Side chains at the interface of a minibinder for RimI

The target is the ribosomal protein S18 acetylase RimI, from the Terrabacteria group.

Target sequence: MTSIRPVHQSELEEIAHINVDNWQMTYENILPHAYLESLEYGTFQKNWEQFLAQPSQHILVKALDNNIAGFIAYSESREQSDNLYIDSLHISQKFQRKGVGTQLLSQVLQQAKEAQKTVTIAILKNNENARSLYTKLGAVHYKDFSDKFGDVTTESELLIWK

Starting binder sequence: MESPSEEFRRLLREVLDDPDLEEIIEEVVRRFEETGGRETYKFFFIIKILLKHKKKGFSQEELVEILEILMAMIDHL

Computed backbone of the complex, before any changes:
Amino acid sequence: MTSIRPVHQSELEEIAHINVDNWQMTYENILPHAYLESLEYGTFQKNWEQFLAQPSQHILVKALDNNIAGFIAYSESREQSDNLYIDSLHISQKFQRKGVGTQLLSQVLQQAKEAQKTVTIAILKNNENARSLYTKLGAVHYKDFSDKFGDVTTESELLIWK
Amino acid sequence: MESPSEEFRRLLREVLDDPDLEEIIEEVVRRFEETGGRETYKFFFIIKILLKHKKKGFSQEELVEILEILMAMIDHL
Repeated sequence: MTSIRPVHQSELEEIAHINVDNWQMTYENILPHAYLESLEYGTFQKNWEQFLAQPSQHILVKALDNNIAGFIAYSESREQSDNLYIDSLHISQKFQRKGVGTQLLSQVLQQAKEAQKTVTIAILKNNENARSLYTKLGAVHYKDFSDKFGDVTTESELLIWK
Repeated sequence: MESPSEEFRRLLREVLDDPDLEEIIEEVVRRFEETGGRETYKFFFIIKILLKHKKKGFSQEELVEILEILMAMIDHL
């Protein structure tokens, strides 16, 4: 019997490993290669510690066989009180194709439904794998946006569950 | 006591220690201040990433290139 539950502080190192592995795969053609190869788990662990220091921010994990199979990080929007924003959803490569992503996301969607809130997530416009997962679970296009710093522009899409 | 904005500026200057980078530093600080604190952790995350890469020998020019990418991708970090 498996459960989805809040993350324990002692587990933040484990989710940092999942996070780094997913980043290296997802951003392979976006971030410089030398940068991706030198990522450190401790940096990501500290990031999640700071994320959890905010009371409006939450991390759920799914545990399988005494391992973290995946995690979802989300926040309650202060500017849109009827919205939950999904910050991150990452699945351990060891537990791919076992429905972990669907289960984690469905838990957040159920919580949002009970609270009468929408759910949103931002994806890179070229991330077809993420779009496919979310649209299979009922997400629809909400809007396109871009962000710019120096000469770098990133094209993004916000998906929504109403 | 140091405000979060004063702390962020100080840490960013520790990483980007070239006087010719002041304009970039102040633009990043301006964006930090515009968040109203909501996504503060992502800005500190960026600094931690850059500091680790500086320790591995990345040049100031390489750190600025990484910073520009991370700032443009901040919603995906």

All structures and binding outcomes here are computed predictions, and none has been measured.

The first variant puts methionine in place of the binder's Phe45 and tryptophan in place of Ile74. Phe45, on helix 3, rests against the target's Thr43, Phe44 and Asn47, while the loop residue Ile74 has no steady partner. Predicted affinity falls, so the starting design remains the current lead. Met45 keeps the same neighbors, and Trp74 only grazes the target's Asp147. Either mutation could be responsible.

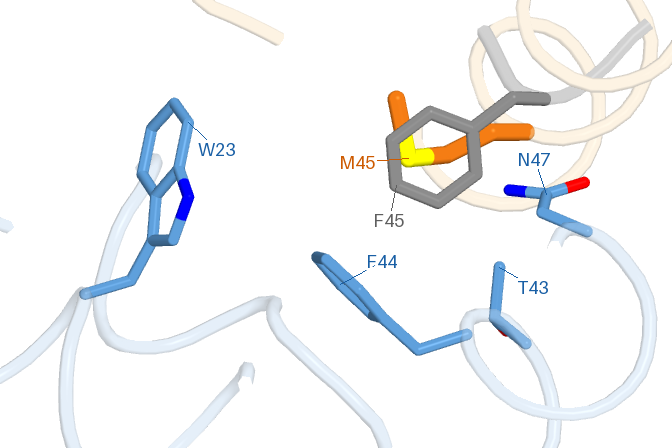
Methionine (orange) in place of Phe45 (gray), with the target's Trp23, Thr43, Phe44 and Asn47 in blue. Throughout, dashed lines are the polar contacts of just the one model drawn; some don't hold up in repeat predictions, and the text doesn't count them.

Next come glutamine in place of Phe45 and leucine in place of Lys48, a helix 3 neighbor that touches the target's Lys46 and hydrogen-bonds to its Gln50. This variant is expected to be a weaker binder. Gln45 hydrogen-bonds to the target's Asn47 but leaves Thr43, which Leu48 now touches instead of its old partners. Losing the aromatic ring, the lysine's bond or both may explain the cost.

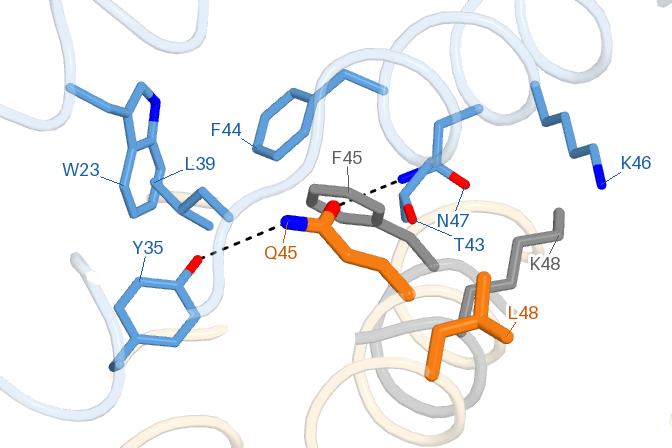
Glutamine in place of Phe45 and leucine in place of Lys48, near the target's Thr43, Phe44, Lys46 and Asn47.

Alanine in place of His53, also on helix 3, removes a ring that lies against the target's Tyr35 and hydrogen-bonds to its Ser38. The variant is predicted to bind more tightly and becomes the current lead. Ala53 still touches Tyr35, the binder's Phe58 joins it there, and the binder's Ile49 reaches the target's Trp23 and Thr43. A smaller side chain probably lets nearby nonpolar groups settle closer.

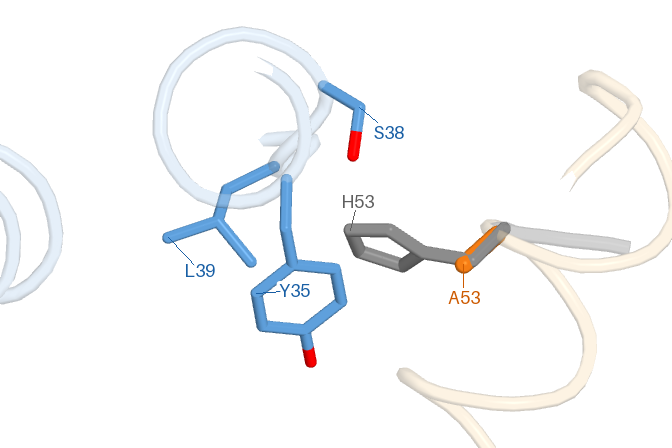
Alanine in place of His53, beside the target's Tyr35, Ser38 and Leu39.

At the binder's C-terminus, glutamine goes in place of Leu77, which lies against the target's Trp23 and Tyr27. The mutation is predicted to impair binding and is dropped. Gln77 keeps Trp23 and makes backbone hydrogen bonds to it and to the target's His90, but loses Tyr27. Those bonds apparently do not replace leucine's nonpolar contact with the aromatic rings.

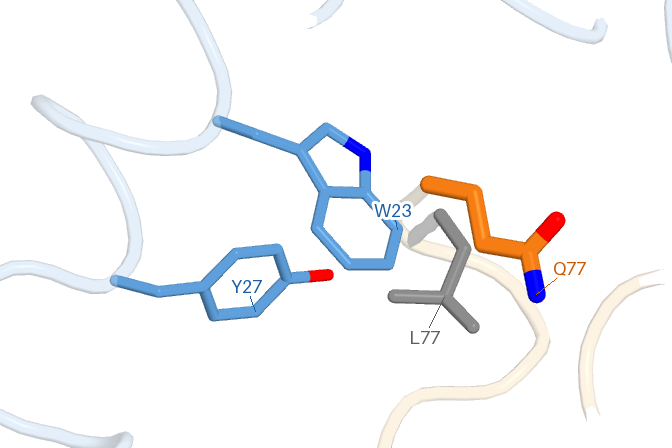
Glutamine in place of Leu77, with the target's Trp23 and Tyr27.

Another variant has proline in place of Glu27 on helix 2 and threonine in place of Ile69 on helix 4. The old residues touch the target's Phe149 and Leu31, respectively. Predicted affinity rises, and both mutations join the current lead. Pro27 only brushes Phe149, while Thr69 keeps Leu31 and adds the target's Tyr27. Helix 4 may sit better with the smaller threonine, but neither mutation can be credited alone.

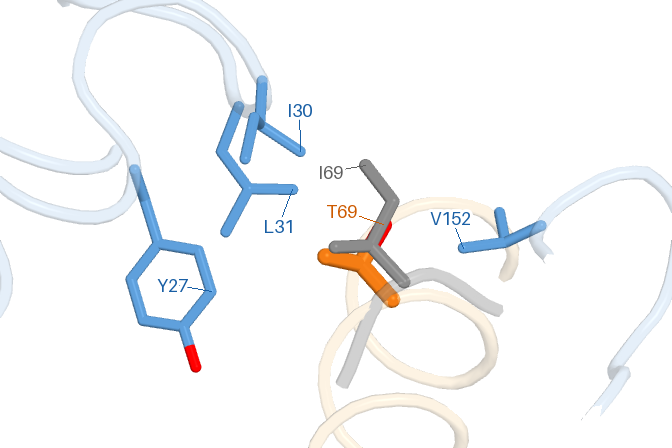
Threonine in place of Ile69, among the target's Tyr27, Ile30, Leu31 and Val152.

Tryptophan in place of Phe45 enlarges a ring that now meets the target's Trp23, Thr43, Phe44 and Asn47. Predicted binding is about the same, and phenylalanine stays. Trp45 keeps all these partners except Thr43. Together with the methionine and glutamine variants, this is consistent with a preference for an aromatic ring, although those each carry a second mutation.

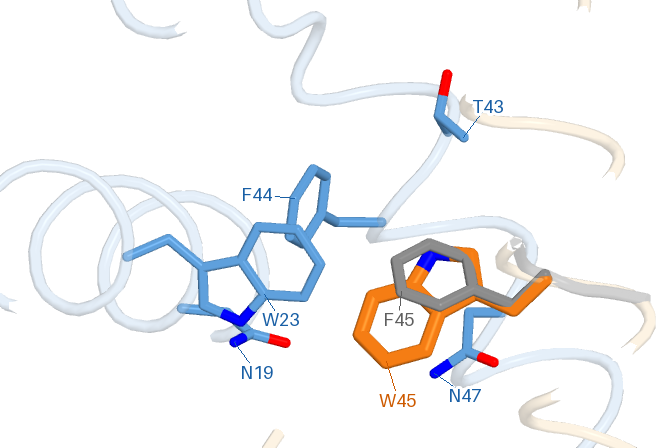
Tryptophan in place of Phe45, with the target's Trp23, Thr43, Phe44 and Asn47.

Glutamate in place of Leu70 puts a charge on helix 4, where leucine contacts the target's Trp23 and Tyr27. The variant is superior by the score and becomes the current lead. Glu70 lies against the target's Leu31 and Tyr35 and hydrogen-bonds to that tyrosine. Its carbon chain can still pack while its carboxylate accepts a bond from the hydroxyl, which plausibly explains the gain.

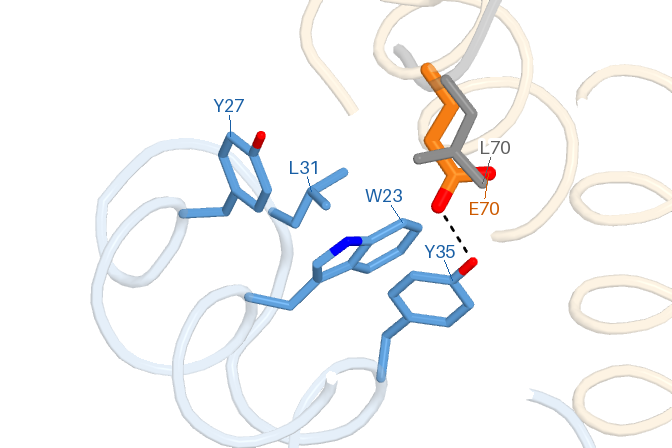
Glutamate in place of Leu70, among the target's Trp23, Tyr27, Leu31 and Tyr35.

On helix 2, histidine goes in place of Arg31, which forms a salt bridge with the target's Asp147 and leans on its Phe149. Predicted affinity holds roughly steady, and arginine is retained. His31 keeps Phe149 but gives up the salt bridge, suggesting that this charge pair contributes little.

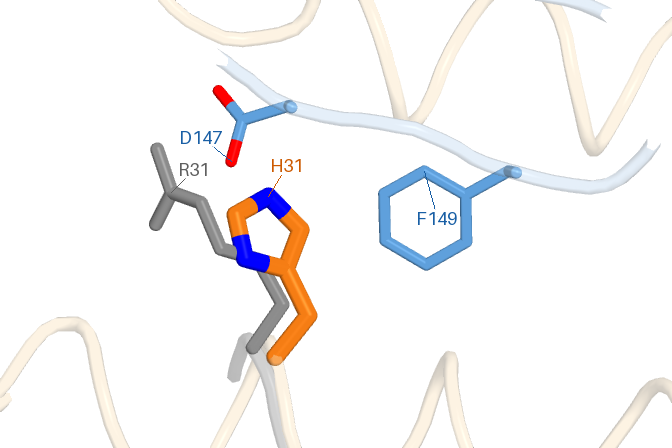
Histidine in place of Arg31, beside the target's Asp147 and Phe149.

Tryptophan in place of Ile66 adds bulk where helix 4 meets the target's Pro32 and Tyr35. This variant is predicted to bind far more weakly. Trp66 trades Pro32 for the target's Leu31, while the binder's Glu70 loses Leu31 and its Leu50 loses Tyr35. The large indole likely crowds a closely fitted cluster.

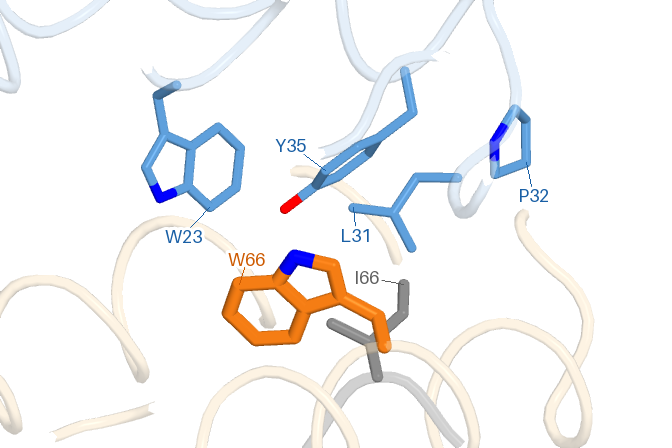
Tryptophan in place of Ile66, near the target's Trp23, Leu31, Pro32 and Tyr35.

Phenylalanine in place of Tyr41 removes the hydroxyl from a helix 3 residue touching the target's Asn47, Phe51 and Asp87. The variant is about level by the score and is not adopted. Phe41 keeps Asn47 and Phe51 and exchanges Asp87 for the target's Trp48, so the hydroxyl seems dispensable.

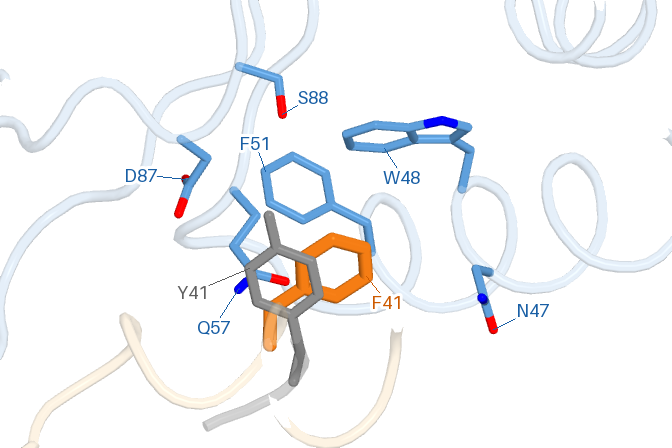
Phenylalanine in place of Tyr41, with the target's Asn47, Trp48, Phe51 and Asp87.

Arginine in place of Lys52 alters a helix 3 residue that forms a salt bridge with the target's Glu40. Expected binding is essentially unchanged, and lysine stays. Arg52 makes the same bridge, so either positive side chain appears to serve.

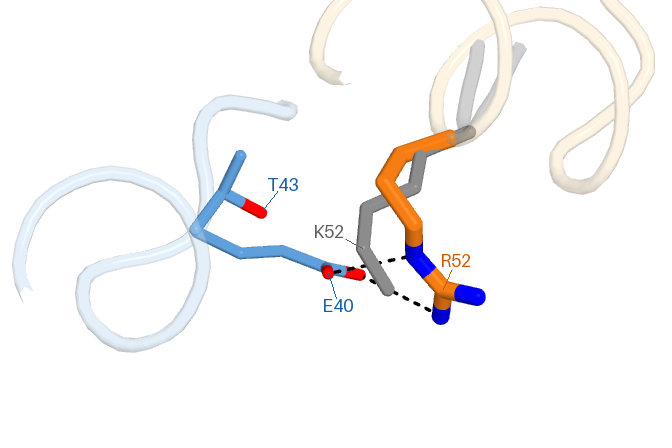
Arginine in place of Lys52, beside the target's Glu40 and Thr43.

Lysine in place of Arg31 is then paired with glutamate in place of Ala72. Arg31 meets the target's Asp147 and Phe149; Ala72, on helix 4, touches the target's Val152 and hydrogen-bonds through its backbone to Thr154. Predicted affinity falls sharply, and no reliable bound arrangement emerges. A long, charged side chain may not fit in alanine's space, but the two mutations' effects cannot be separated.

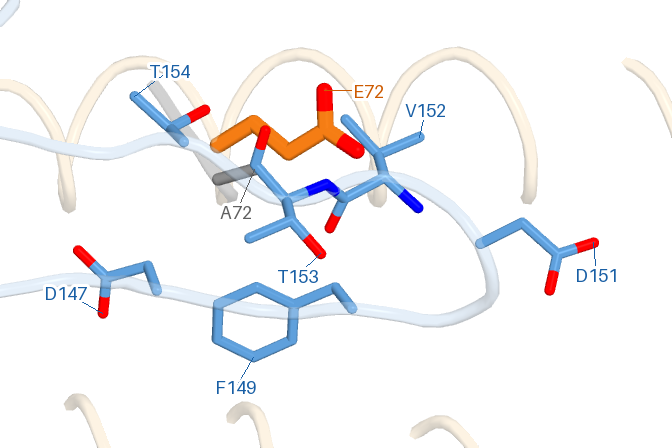
Glutamate in place of Ala72, laid onto the earlier design's pose, near the target's Asp147, Val152 and Thr154.

Alanine in place of Val28 trims a helix 2 side chain resting on the target's Phe149. The variant is expected to bind about as well, and the current lead stands. Ala28 still reaches Phe149, so valine's extra methyl groups probably add little.

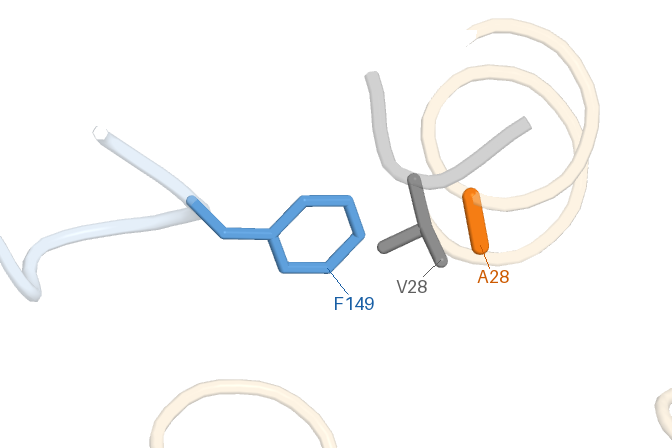
Alanine in place of Val28, against the target's Phe149.

Threonine goes in place of Arg38, a helix 3 residue whose backbone hydrogen-bonds to the target's Gln57. Predicted affinity hardly moves, and arginine remains. Thr38 only skims the target's Gln54, Ser56, Gln57 and Ser77, which suggests that the lost bond is peripheral.

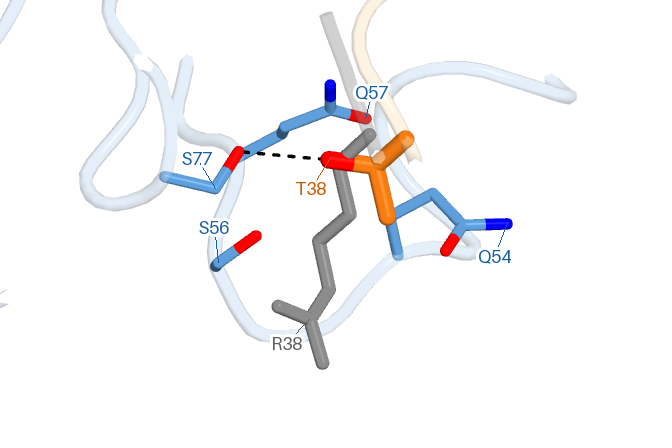
Threonine in place of Arg38, near the target's Gln54, Ser56, Gln57 and Ser77.

Tyrosine in place of Arg31 again changes the partner of the target's Asp147 and Phe149. The mutation is predicted to impair binding severely. Tyr31 loses both and lies against the target's Phe145 instead. Since histidine sheds the salt bridge without a clear cost, the departure from Phe149, perhaps with a shift of the whole binder, is the likelier cause.

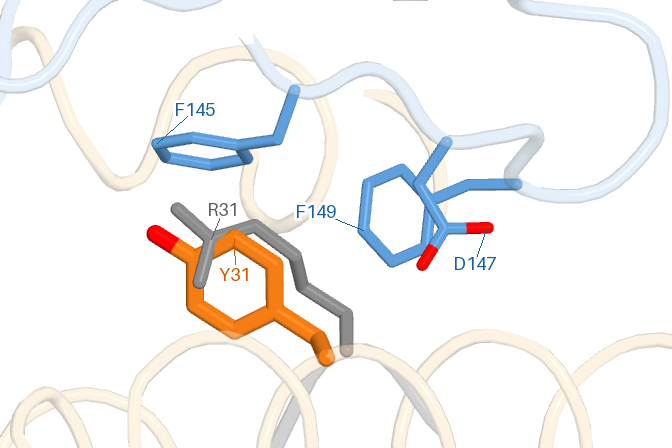
Tyrosine in place of Arg31, with the old binder laid onto the new pose, near the target's Phe145, Asp147 and Phe149.

A helix 3 variant puts arginine in place of both Lys42 and Lys56. Lys42 hydrogen-bonds to the target's backbone at Asp87; Lys56 does so at Ser38 and forms a salt bridge with the target's Glu40. The variant is far inferior by the score, and its placement on the target is too uncertain to assign contacts. Charge is conserved, so arginine's bulk or bonding geometry may be unsuitable at one or both sites.

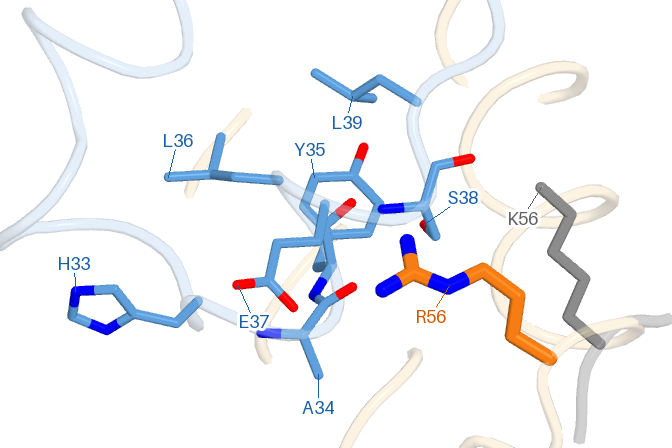
Arginine in place of Lys56, laid onto the earlier design's pose, near the target's Tyr35, Glu37, Ser38 and Leu39.

Phenylalanine in place of Arg31 presents a plain ring where arginine meets the target's Asp147 and Phe149. Predicted binding is comparable to that of the current lead, which is kept. Phe31 touches both residues without a salt bridge, supporting the idea that Phe149 contact matters more than charge. The contacts do not explain why tyrosine, just a hydroxyl larger, sits so differently.

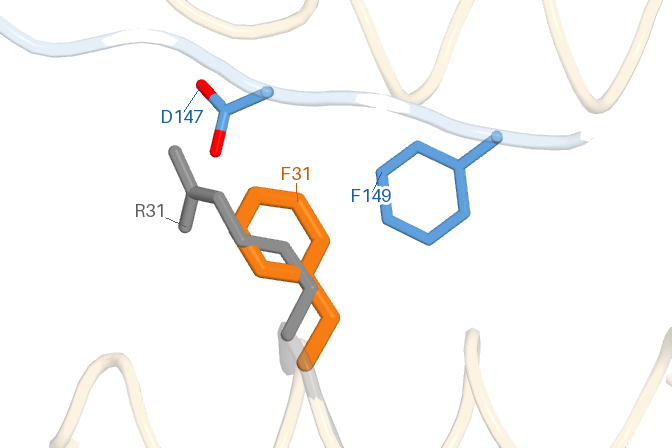
Phenylalanine in place of Arg31, beside the target's Asp147 and Phe149.

Valine in place of Leu77 shortens the terminal side chain that meets the target's Trp23 and Tyr27. The variant is expected to be a much weaker binder. Val77 moves to the target's Ile86, Ser88, Leu89 and Ile121, bonding backbone to backbone with Ala122, and contacts elsewhere rearrange. As with glutamine, Tyr27 contact is lost, so this site seems to need leucine's reach as well as its nonpolar character.

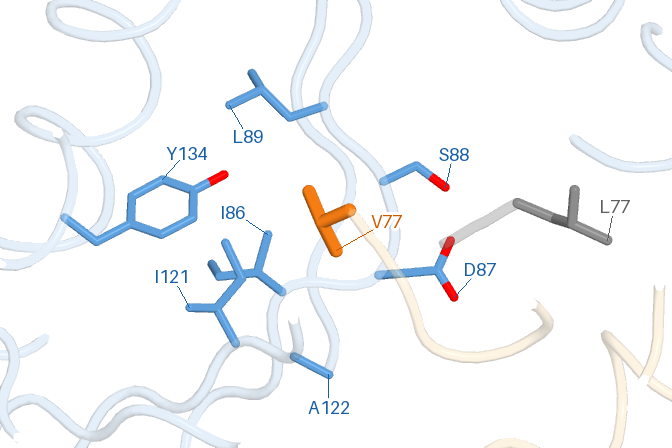
Valine in place of Leu77, with the old binder laid onto the new pose, near the target's Ile86, Ser88, Leu89, Ile121 and Ala122.

The best design overall has proline in place of Glu27, alanine in place of His53, threonine in place of Ile69 and glutamate in place of Leu70. It is predicted to bind far more tightly than the starting design, with a confidently modelled interface.

Final binder sequence: MESPSEEFRRLLREVLDDPDLEEIIEPVVRRFEETGGRETYKFFFIIKILLKAKKKGFSQEELVEILETEMAMIDHL

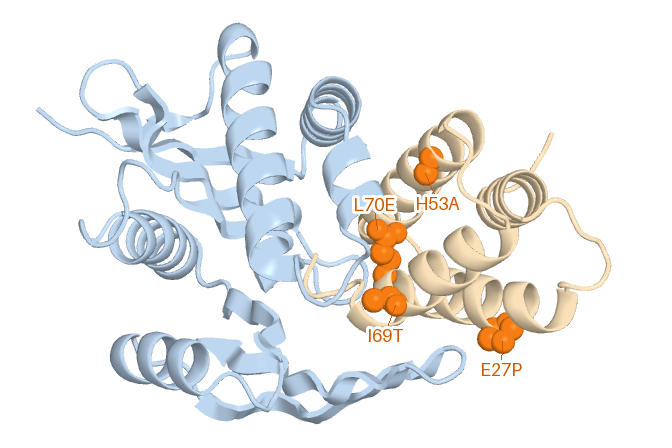
The final complex, with the target pale blue, the binder pale orange and side chains that differ from the start as orange spheres.

The predictions favor a binder whose helices 3 and 4 and tail fit closely against the target's Trp23, Tyr27, Leu31 and Tyr35. On the binder, that means a small residue at 53, isoleucine rather than tryptophan at 66, a glutamate at 70 that can hydrogen-bond to the target's Tyr35, and leucine at 77. Pro27 and Thr69 are favored as a pair. Aromatic rings suit binder positions 41 and 45, either lysine or arginine at 52 pairs with the target's Glu40, and position 31 accepts arginine, histidine or phenylalanine, all of which stay against the target's Phe149.

The predictions disfavor tyrosine at binder position 31, a bulky ring at 66, and glutamine or valine at 77. They also count heavily against Lys31 combined with Glu72, and against arginines at both 42 and 56, so even mutations that preserve charge deserve checking one at a time.